Side-chain changes in a minibinder against a Gemmatimonadota four helix bundle protein

An arginine near the start of a helix was the landmark of this site on the target, a four helix bundle protein from Gemmatimonadota. Beside it ran another helix, displaying tyrosines and more arginines around a glycine. The binder was a helical miniprotein of 72 residues. All structures and outcomes here were computed from models of the interface, not measured.

Target sequence: MGLRCLPMSSGLRDLRVWQEAVALAADVVRAVRPSIRRETKVVSDAIMTTALSVASHIADGFARPSAAEQRESYLAAKRALLRLESEMAVARQAELFPAGSFGDITARGGQVSRLLTGYLVYLDRQITERDGAGPSPTPSTPPNVTTRDSARVPA

Starting binder: QEEEEEEEEEEYYYDAILQLHWNELKRRIKEEGATKEEIKAIIREILKDKSDGDIVEDFIDKIVDEIVREVQ

The predicted pose of the binder on its target:
């Protein structure tokens, strides 16, 4: 419920990691578009599609109601980011685009990766605190198993 | 090696917490004229209850520079 308590009018477009992922995708499109031709089309389409999917997975995660579901979507965003790096490496080694075309893109990709990693750490702690802090919602647990003195409620 | 990984994880955790406050920090600079030092003080207060140890001031400086660049 944390991030979902924000005002609805300040939703996805205020999310820093989404803003950076959109900027990343825009950089990729700008770098690739001038060199699209028959012999580059397969790789160009792959690179642009993968770049778009990074932002799409983040938007999907933002819309999900639980920390575990959000975590799944943000991991998918990280996988898409790694795939993008791989596709750009292929393009670079095959010399499909002018030298240096992806220079700034690598730096912005690192920024997106950093922010995604931060959210994953945050979500992992949310999941762990839920399991350790209160009674389990699992119906099969006997009543006295969930009693723990180590429950924490820091503000 | 394990100690270094824990320090990196803490900074990632702080990044996530600050994303929740990102628009408010920007608003204080843009609309209220908050200075870099005032923003640093707010960040220290936000992170105070999330850290058992000293928060690295270089991290806070980096974050404030990022916020200021976004407002410009």
């Amino acid at each position: 419920m944390g991030l979902r308590c924000l005002p609805m009018s300040s939703g996805l477009r205020d999310l820093r990691v989404w803003q950076e992922a959109v900027a990343l995708a825009a950089d990729v499109v700008r770098a690739v578009r001038p060199s699209i031709r028959r012999e580059t089309k397969v790789v160009s389409d792959a690179i642009m599609t993968t770049a778009l999917s990074v932002a799409s997975h983040i938007a999907d995660g933002f819309a999900r109601p639980s920390a575990a579901e959000q975590r799944e979507s943000y991991l998918a965003a990280k996988r898409a980011l790694l795939r993008l790096e791989s596709e750009m490496a292929v393009a670079r080694q095959a010399e499909l685009f002018p030298a240096g075309s992806f220079g700034d893109i690598t730096a912005r990709g690192g920024q997106v990766s950093r922010l995604l990693t931060g959210y994953l750490v945050y979500l992992d702690r949310q999941i762990t605190e839920r399991d350790g802090a209160g009674p389990s919602p699992t119906p099969s647990t006997p009543p006295n198993v969930t009693t723990r003195d180590s429950a924490r409620v820091p503000a | 090696q394990e100690e270094e990984e824990e320090e990196e994880e803490e900074e990632y955790y702080y990044d996530a917490i600050l994303q929740l406050h990102w628009n408010e920090l920007k608003r204080r600079i843009k609309e209220e004229g908050a200075t870099k030092e005032e923003i640093k003080a707010i960040i220290r207060e936000i992170l105070k209850d999330k850290s058992d140890g000293d928060i690295v001031e270089d991290f806070i400086d980096k974050i404030v520079d990022e916020i200021v660049r976004e407002v410009q």

At the outset, binder helix 1 laid Y12, Y13 and A16 along the target helix from R114 to R125, while its Q19, W22 and N23 reached target D14, R16 and V17. From helix 3, E66 and E70 formed salt bridges with target R16, the landmark arginine. Each candidate was made from the working design, the best one so far.

The first candidate, Y13F/Q19E/L20I/E70F, was predicted to bind more weakly. It had no reliable pose, so its contacts could not explain the loss. The mutations did remove the acid that paired with target R16 and the amide that hydrogen bonded to the backbone of target V17, and either may have mattered.

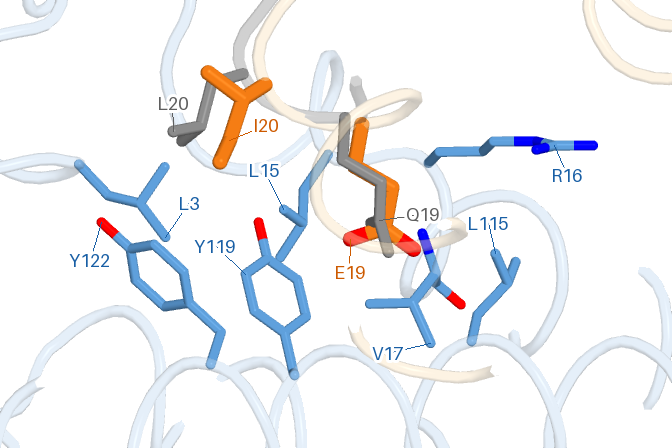
Q19E and L20I laid onto the earlier pose near target R16, V17 and Y119, with old side chains gray, new ones orange and target residues blue. Dashes in these pictures mark polar contacts in a single prediction; the text follows the consensus of the predictions, so the two can differ.

Y13W/A16R also gave a predicted loss and could not be placed with confidence. Binder A16 had sat against target G118, Y119 and Y122, where an arginine would probably be crowded, though the larger ring at position 13 could also have contributed.

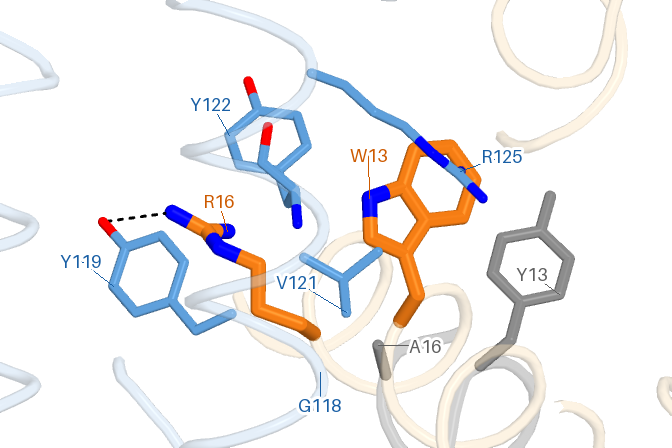
Y13W and A16R beside target G118, Y119, V121, Y122 and R125.

With A16G, predicted binding was far stronger, and this became the working design. Glycine only grazed target G118, Y119 and Y122, where alanine had packed, but the binder shifted and its N23 gained a hydrogen bond to target Q19. Glycines often let helices approach closely, so losing the methyl group may have allowed the surrounding side chains to seat better.

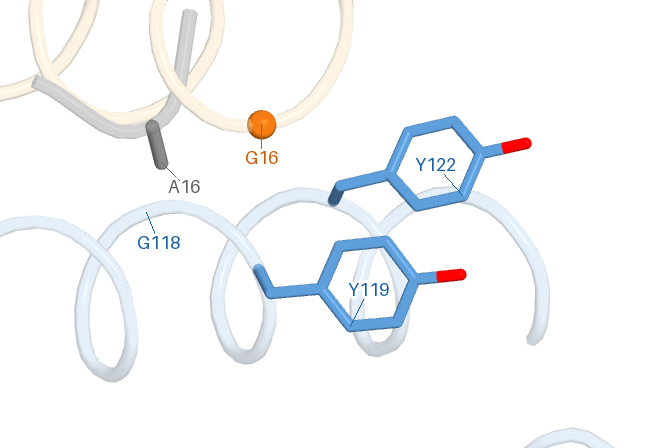
A16G opposite target G118, Y119 and Y122.

I63T left predicted binding about the same and was not kept. The isoleucine, on helix 3, had only brushed target R114, and threonine made no lasting contact. The pose moved and binder K62 no longer lay near the like charge of target R114, with no evident benefit.

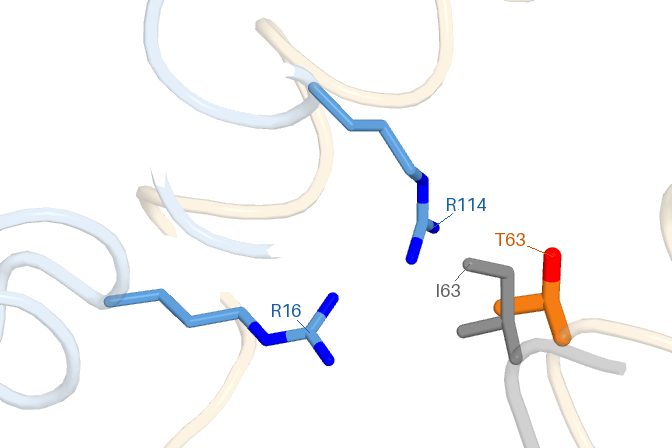
I63T with target R16 and R114.

Y13H/E70Y brought a large predicted loss. Histidine preserved the packing against target V121, Y122 and R125 and added a hydrogen bond to R125. Tyrosine at binder position 70 gave up the salt bridge to target R16 and scarcely reached target E20. The lost charge pair seems the likelier cause, but the two mutations were not separated.

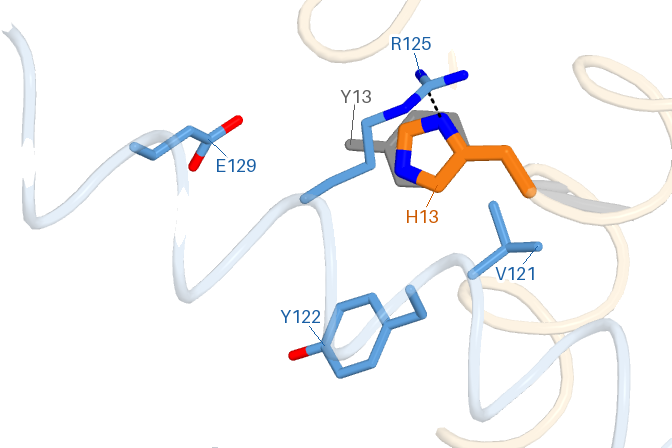
Y13H among target V121, Y122, R125 and E129.

The candidate L20F/N23R/E24L/E66S was predicted to bind far more weakly. Binder F20 still lay against target M8, Y119 and Y122 but lost the backbone hydrogen bonds to S9. R23 exchanged hydrogen bonds with target D14 and Q19 for a salt bridge to D14, and L24 only skimmed target P7, where glutamate had packed. S66 gave up salt bridges to target R16 and R114. Together these lost polar contacts plausibly explain the result.

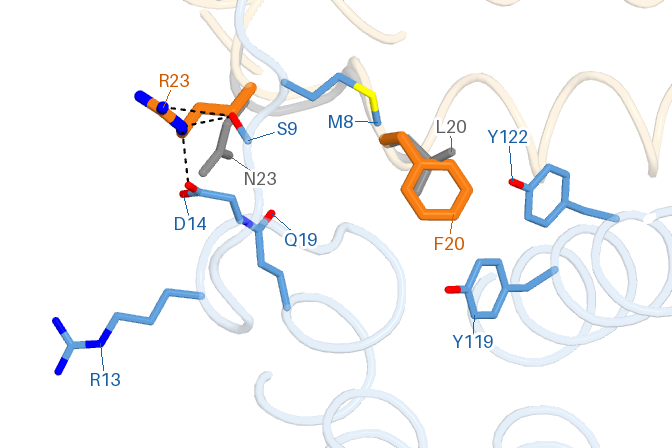
L20F and N23R near target M8, S9, D14, Q19, Y119 and Y122.

E10L/D15Q/L20M/D58N was predicted to bind more tightly, and all four mutations were carried forward. At binder position 15, a salt bridge to target R114 became a hydrogen bond to its backbone, with packing on L115. Binder M20 lay against target D14, L15 and F62, where leucine had faced M8, Y119 and Y122. L10 lost the salt bridge to target R125, and position 58 stayed off the interface. In the shifted pose, binder E9 also let go of target R125, and E66 traded target R114 for a hydrogen bond to Q111. Better fit may have outweighed the lost salt bridges, which often contribute little when exposed to water, but no single mutation can take the credit.

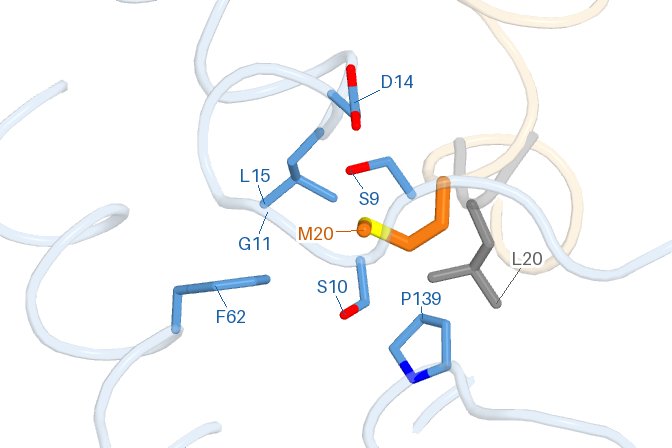
L20M with target S9, D14, L15 and F62.

Predicted binding was far weaker with E66Y, and no dependable pose emerged. The glutamate had paired with target R16 and hydrogen bonded to Q111. A bulky neutral ring cannot form that salt bridge, which suggests that helix 3 needed an acid here.

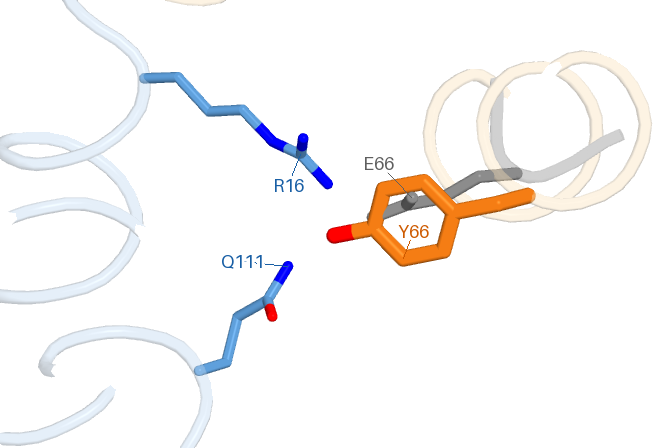
E66Y laid onto the earlier pose beside target R16 and Q111.

Q15D/M20L/H21P/K50Y produced a large predicted loss, with the binder's placement uncertain. It reversed two recently adopted mutations and put a proline inside helix 1. Binder H21 and the loop residue K50 had hardly touched the target, so a distorted helix, or the reversions at positions 15 and 20, seem the more likely causes.

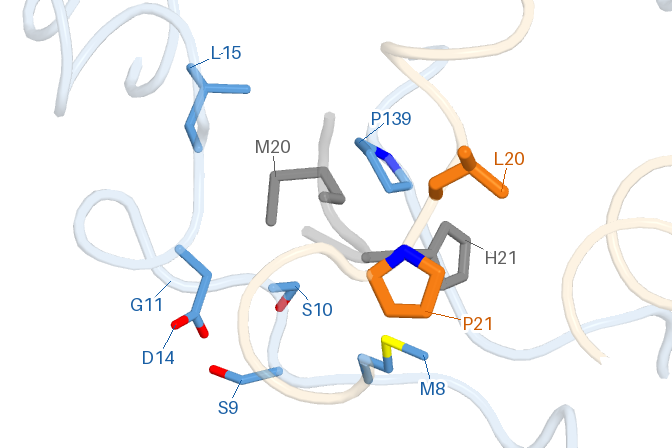
M20L and H21P laid onto the earlier pose near target M8, S9, D14 and L15.

Y12H weakened predicted binding. Tyrosine had covered target R114, T117, G118 and V121, whereas histidine reached only T117 and V121. A glycine leaves a shallow hollow on a helix surface, and the larger ring probably filled the one at target G118 better.

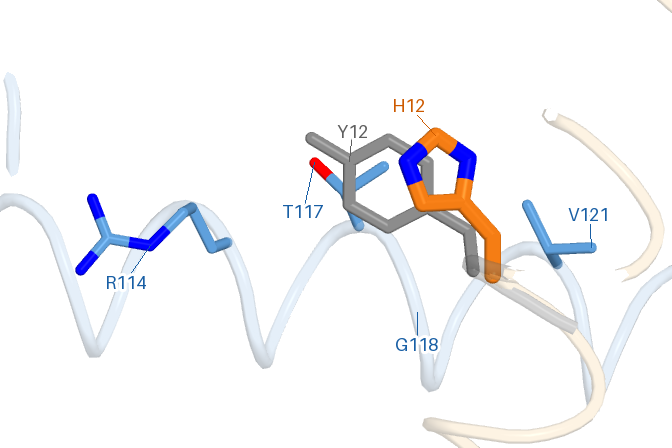
Y12H against target R114, T117, G118 and V121.

For Y12S/I17M/R28D/I46V, the predicted loss was large. Serine kept only target V121 from the tyrosine's patch. Binder M17 rested on target Y122 as isoleucine had, and position 46 remained away from the target. New salt bridges, from binder D28 to target R4 and binder R27 to target D14, did not compensate, and binder N23 lost a hydrogen bond to the backbone of target R13. The result fits a need for bulk at position 12, without isolating it.

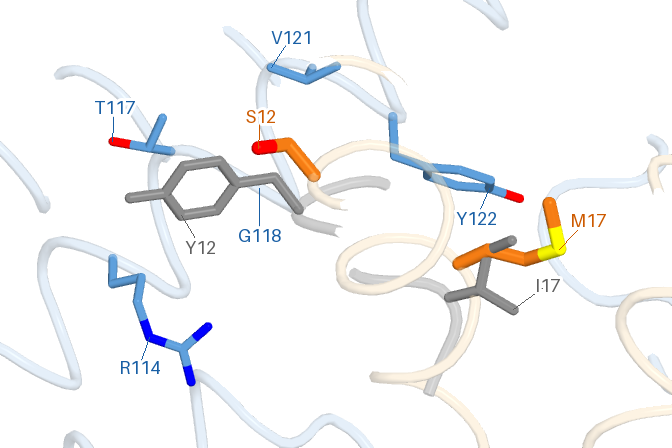
Y12S and I17M along target R114, T117, G118, V121 and Y122.

E24Q made no appreciable difference to predicted binding and was set aside. Neither the acid nor the amide held a steady contact with the target, so there was presumably little to gain or lose.

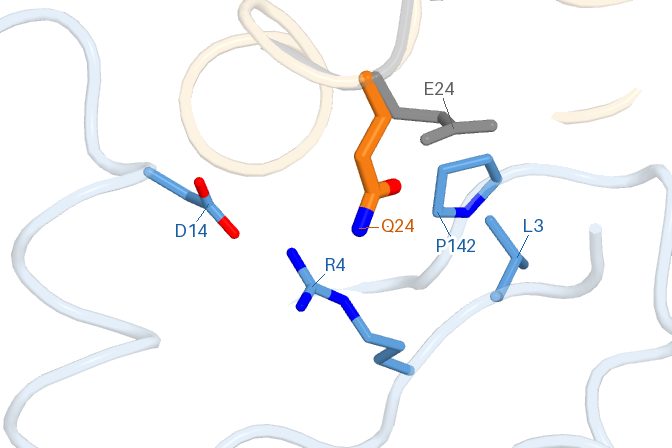
E24Q near target L3, R4 and D14, with the old binder laid onto the new pose.

Predicted binding also held level with M20T, leaving methionine in the working design. The short threonine only brushed target D14, L15 and Y119, so methionine's packing on D14, L15 and F62 was apparently dispensable.

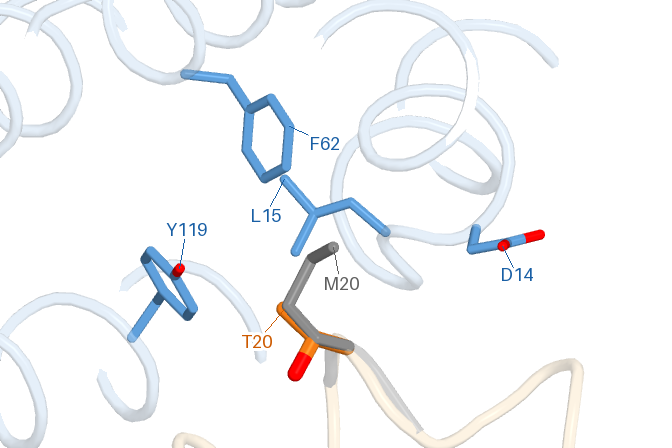
M20T near target D14, L15, F62 and Y119, with the old binder laid onto the new pose.

E70R was predicted to bind far more weakly. By this stage binder E70 had no steady salt bridge and sat near the like charge of target E20. Arginine, however, ended up near target R16, and as the pose shifted, binder M20 exchanged target L15 for Y122. Repulsion beside R16, a residue the binder held closely, was probably costlier than repulsion beside E20.

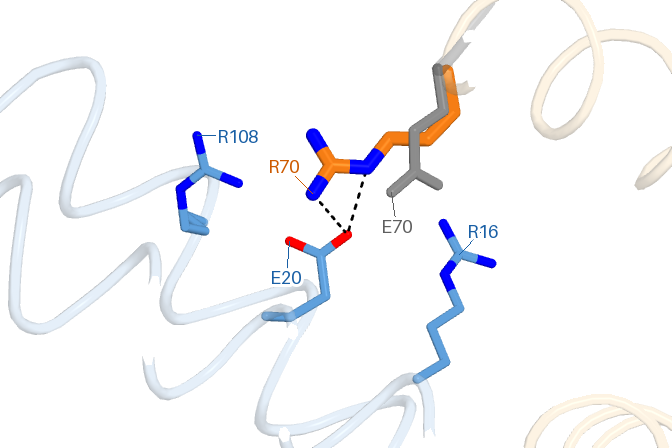
E70R with target R16, E20 and R108, with the old binder laid onto the new pose.

M20F/R28L was predicted to bind about as well as the working design and was not adopted. Phenylalanine kept target L15, exchanged D14 and F62 for Y119 and Y122, and hydrogen bonded through its backbone to target S9. Binder L28 merely grazed target L6. Position 20 again appeared able to settle in more than one way.

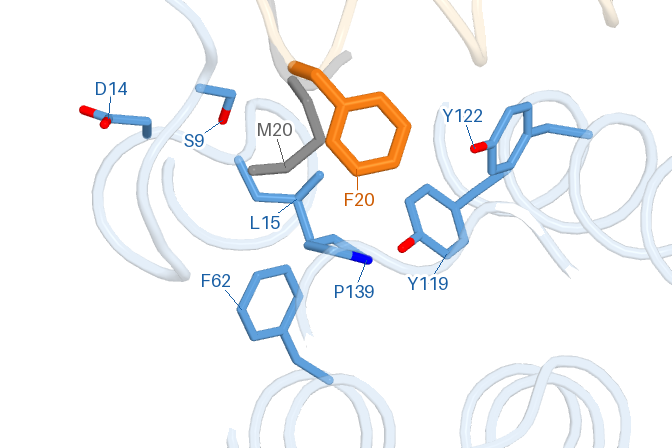
M20F among target S9, D14, L15, F62, Y119 and Y122.

Q15P/M20R led to much weaker predicted binding and no trustworthy pose. Proline could not reproduce the glutamine's hydrogen bond to the backbone of target R114 and may have bent helix 1. Arginine also brought a charge to a position that had faced target L15 and F62. Their separate effects remained unknown.

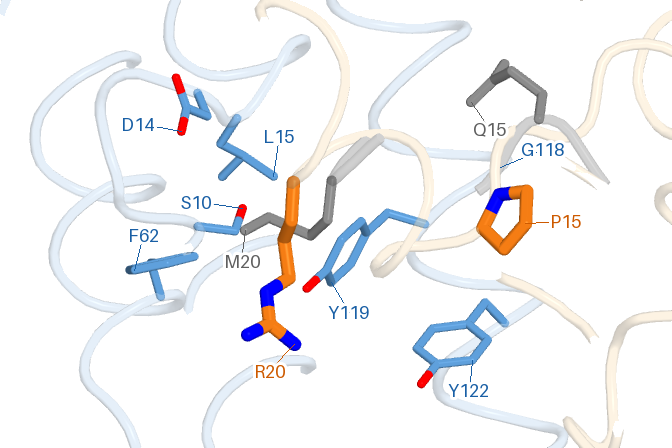
Q15P and M20R near target D14, L15, F62, G118, Y119 and Y122.

D52N/I63T gave a predicted gain and became the working design. The pose shifted, but the contacts do not explain the improvement: loop position 52 had no steady partner before or after, and T63 lost the isoleucine's faint touch on target R16. I63T alone had been neutral, which hints at D52N or the combination, although that earlier test was on a different working design.

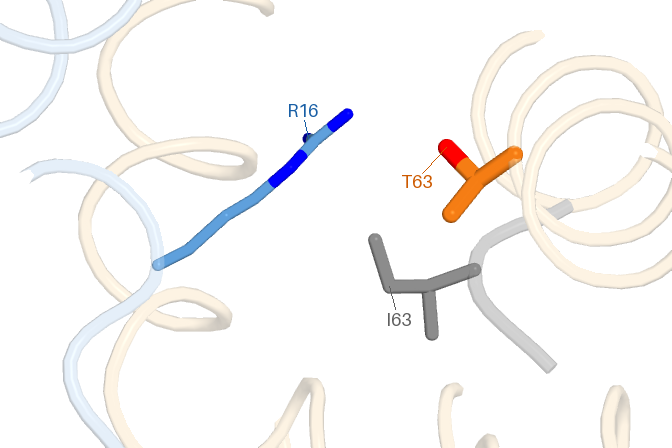
I63T beside target R16.

I17K strengthened predicted binding and was kept. Lysine packed against target Y122 just as isoleucine had, so no new contact accounts for the gain. Its methylene chain can lie along an aromatic ring with the charged tip in water, and that charge may have suited a very acidic binder.

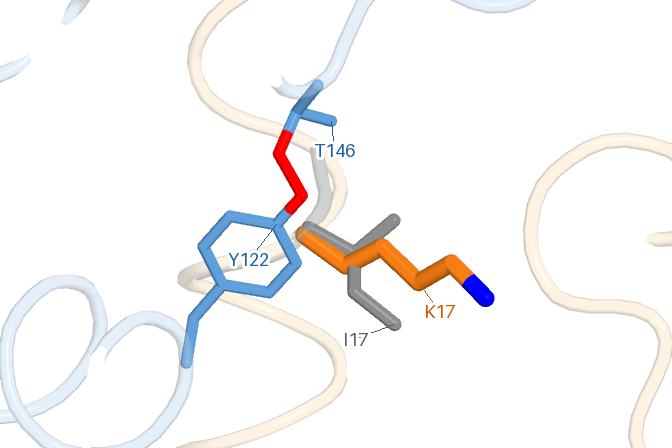
I17K with target Y122 and T146, with the old binder laid onto the new pose.

W22Y was predicted to bind more weakly, so tryptophan stayed. Tyrosine still lay against target R16 and even added a hydrogen bond to it. The broader indole probably offered the arginine a better stacking surface, worth more than the extra bond.

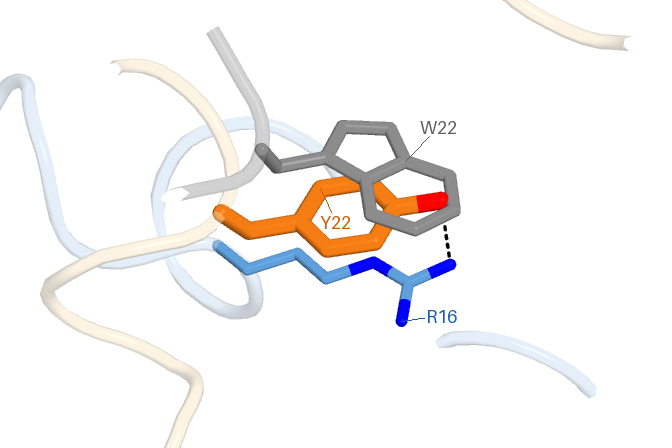
W22Y against target R16.

The best design overall was the one reached with I17K. It carried E10L/D15Q/A16G/I17K/L20M/D52N/D58N/I63T, had a confidently modelled interface, and was predicted to bind far more tightly than the starting binder.

Final binder: QEEEEEEEELEYYYQGKLQMHWNELKRRIKEEGATKEEIKAIIREILKDKSNGDIVENFIDKTVDEIVREVQ

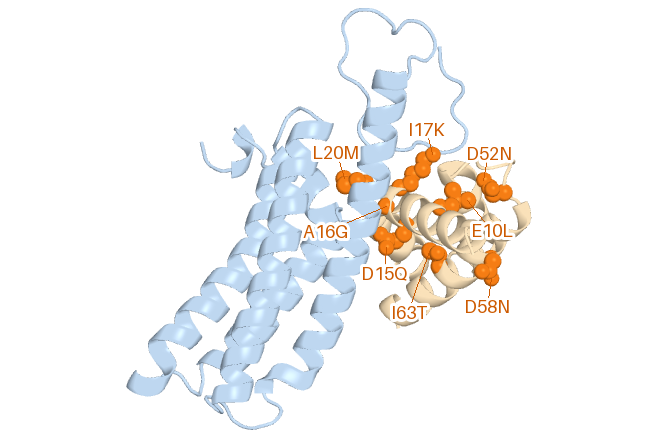
The final complex, with the target pale blue, the binder pale orange and side chains that differ from the start as orange spheres.

Against this target, the predictions favored a closely seated helix 1 with glycine at position 16 and large aromatics on either side: Y12 across target R114, T117, G118 and V121, and W22 against target R16. Binder Y13 and K17 covered target Y122, with lysine preferred to isoleucine at 17. The amides of binder Q15, Q19 and N23 hydrogen bonded to the target backbone, though none was tested alone. On helix 3, the predictions favored an acid at position 66 to pair with target R16. Binder position 20 was more permissive, accepting methionine, threonine or phenylalanine.

The changes to avoid, by the same predictions, were smaller side chains at binder positions 12 and 22, loss of the acid at 66, and a positive charge at 70. Bulk at position 16 and proline within helix 1 also looked unfavorable, although both were seen only alongside other mutations.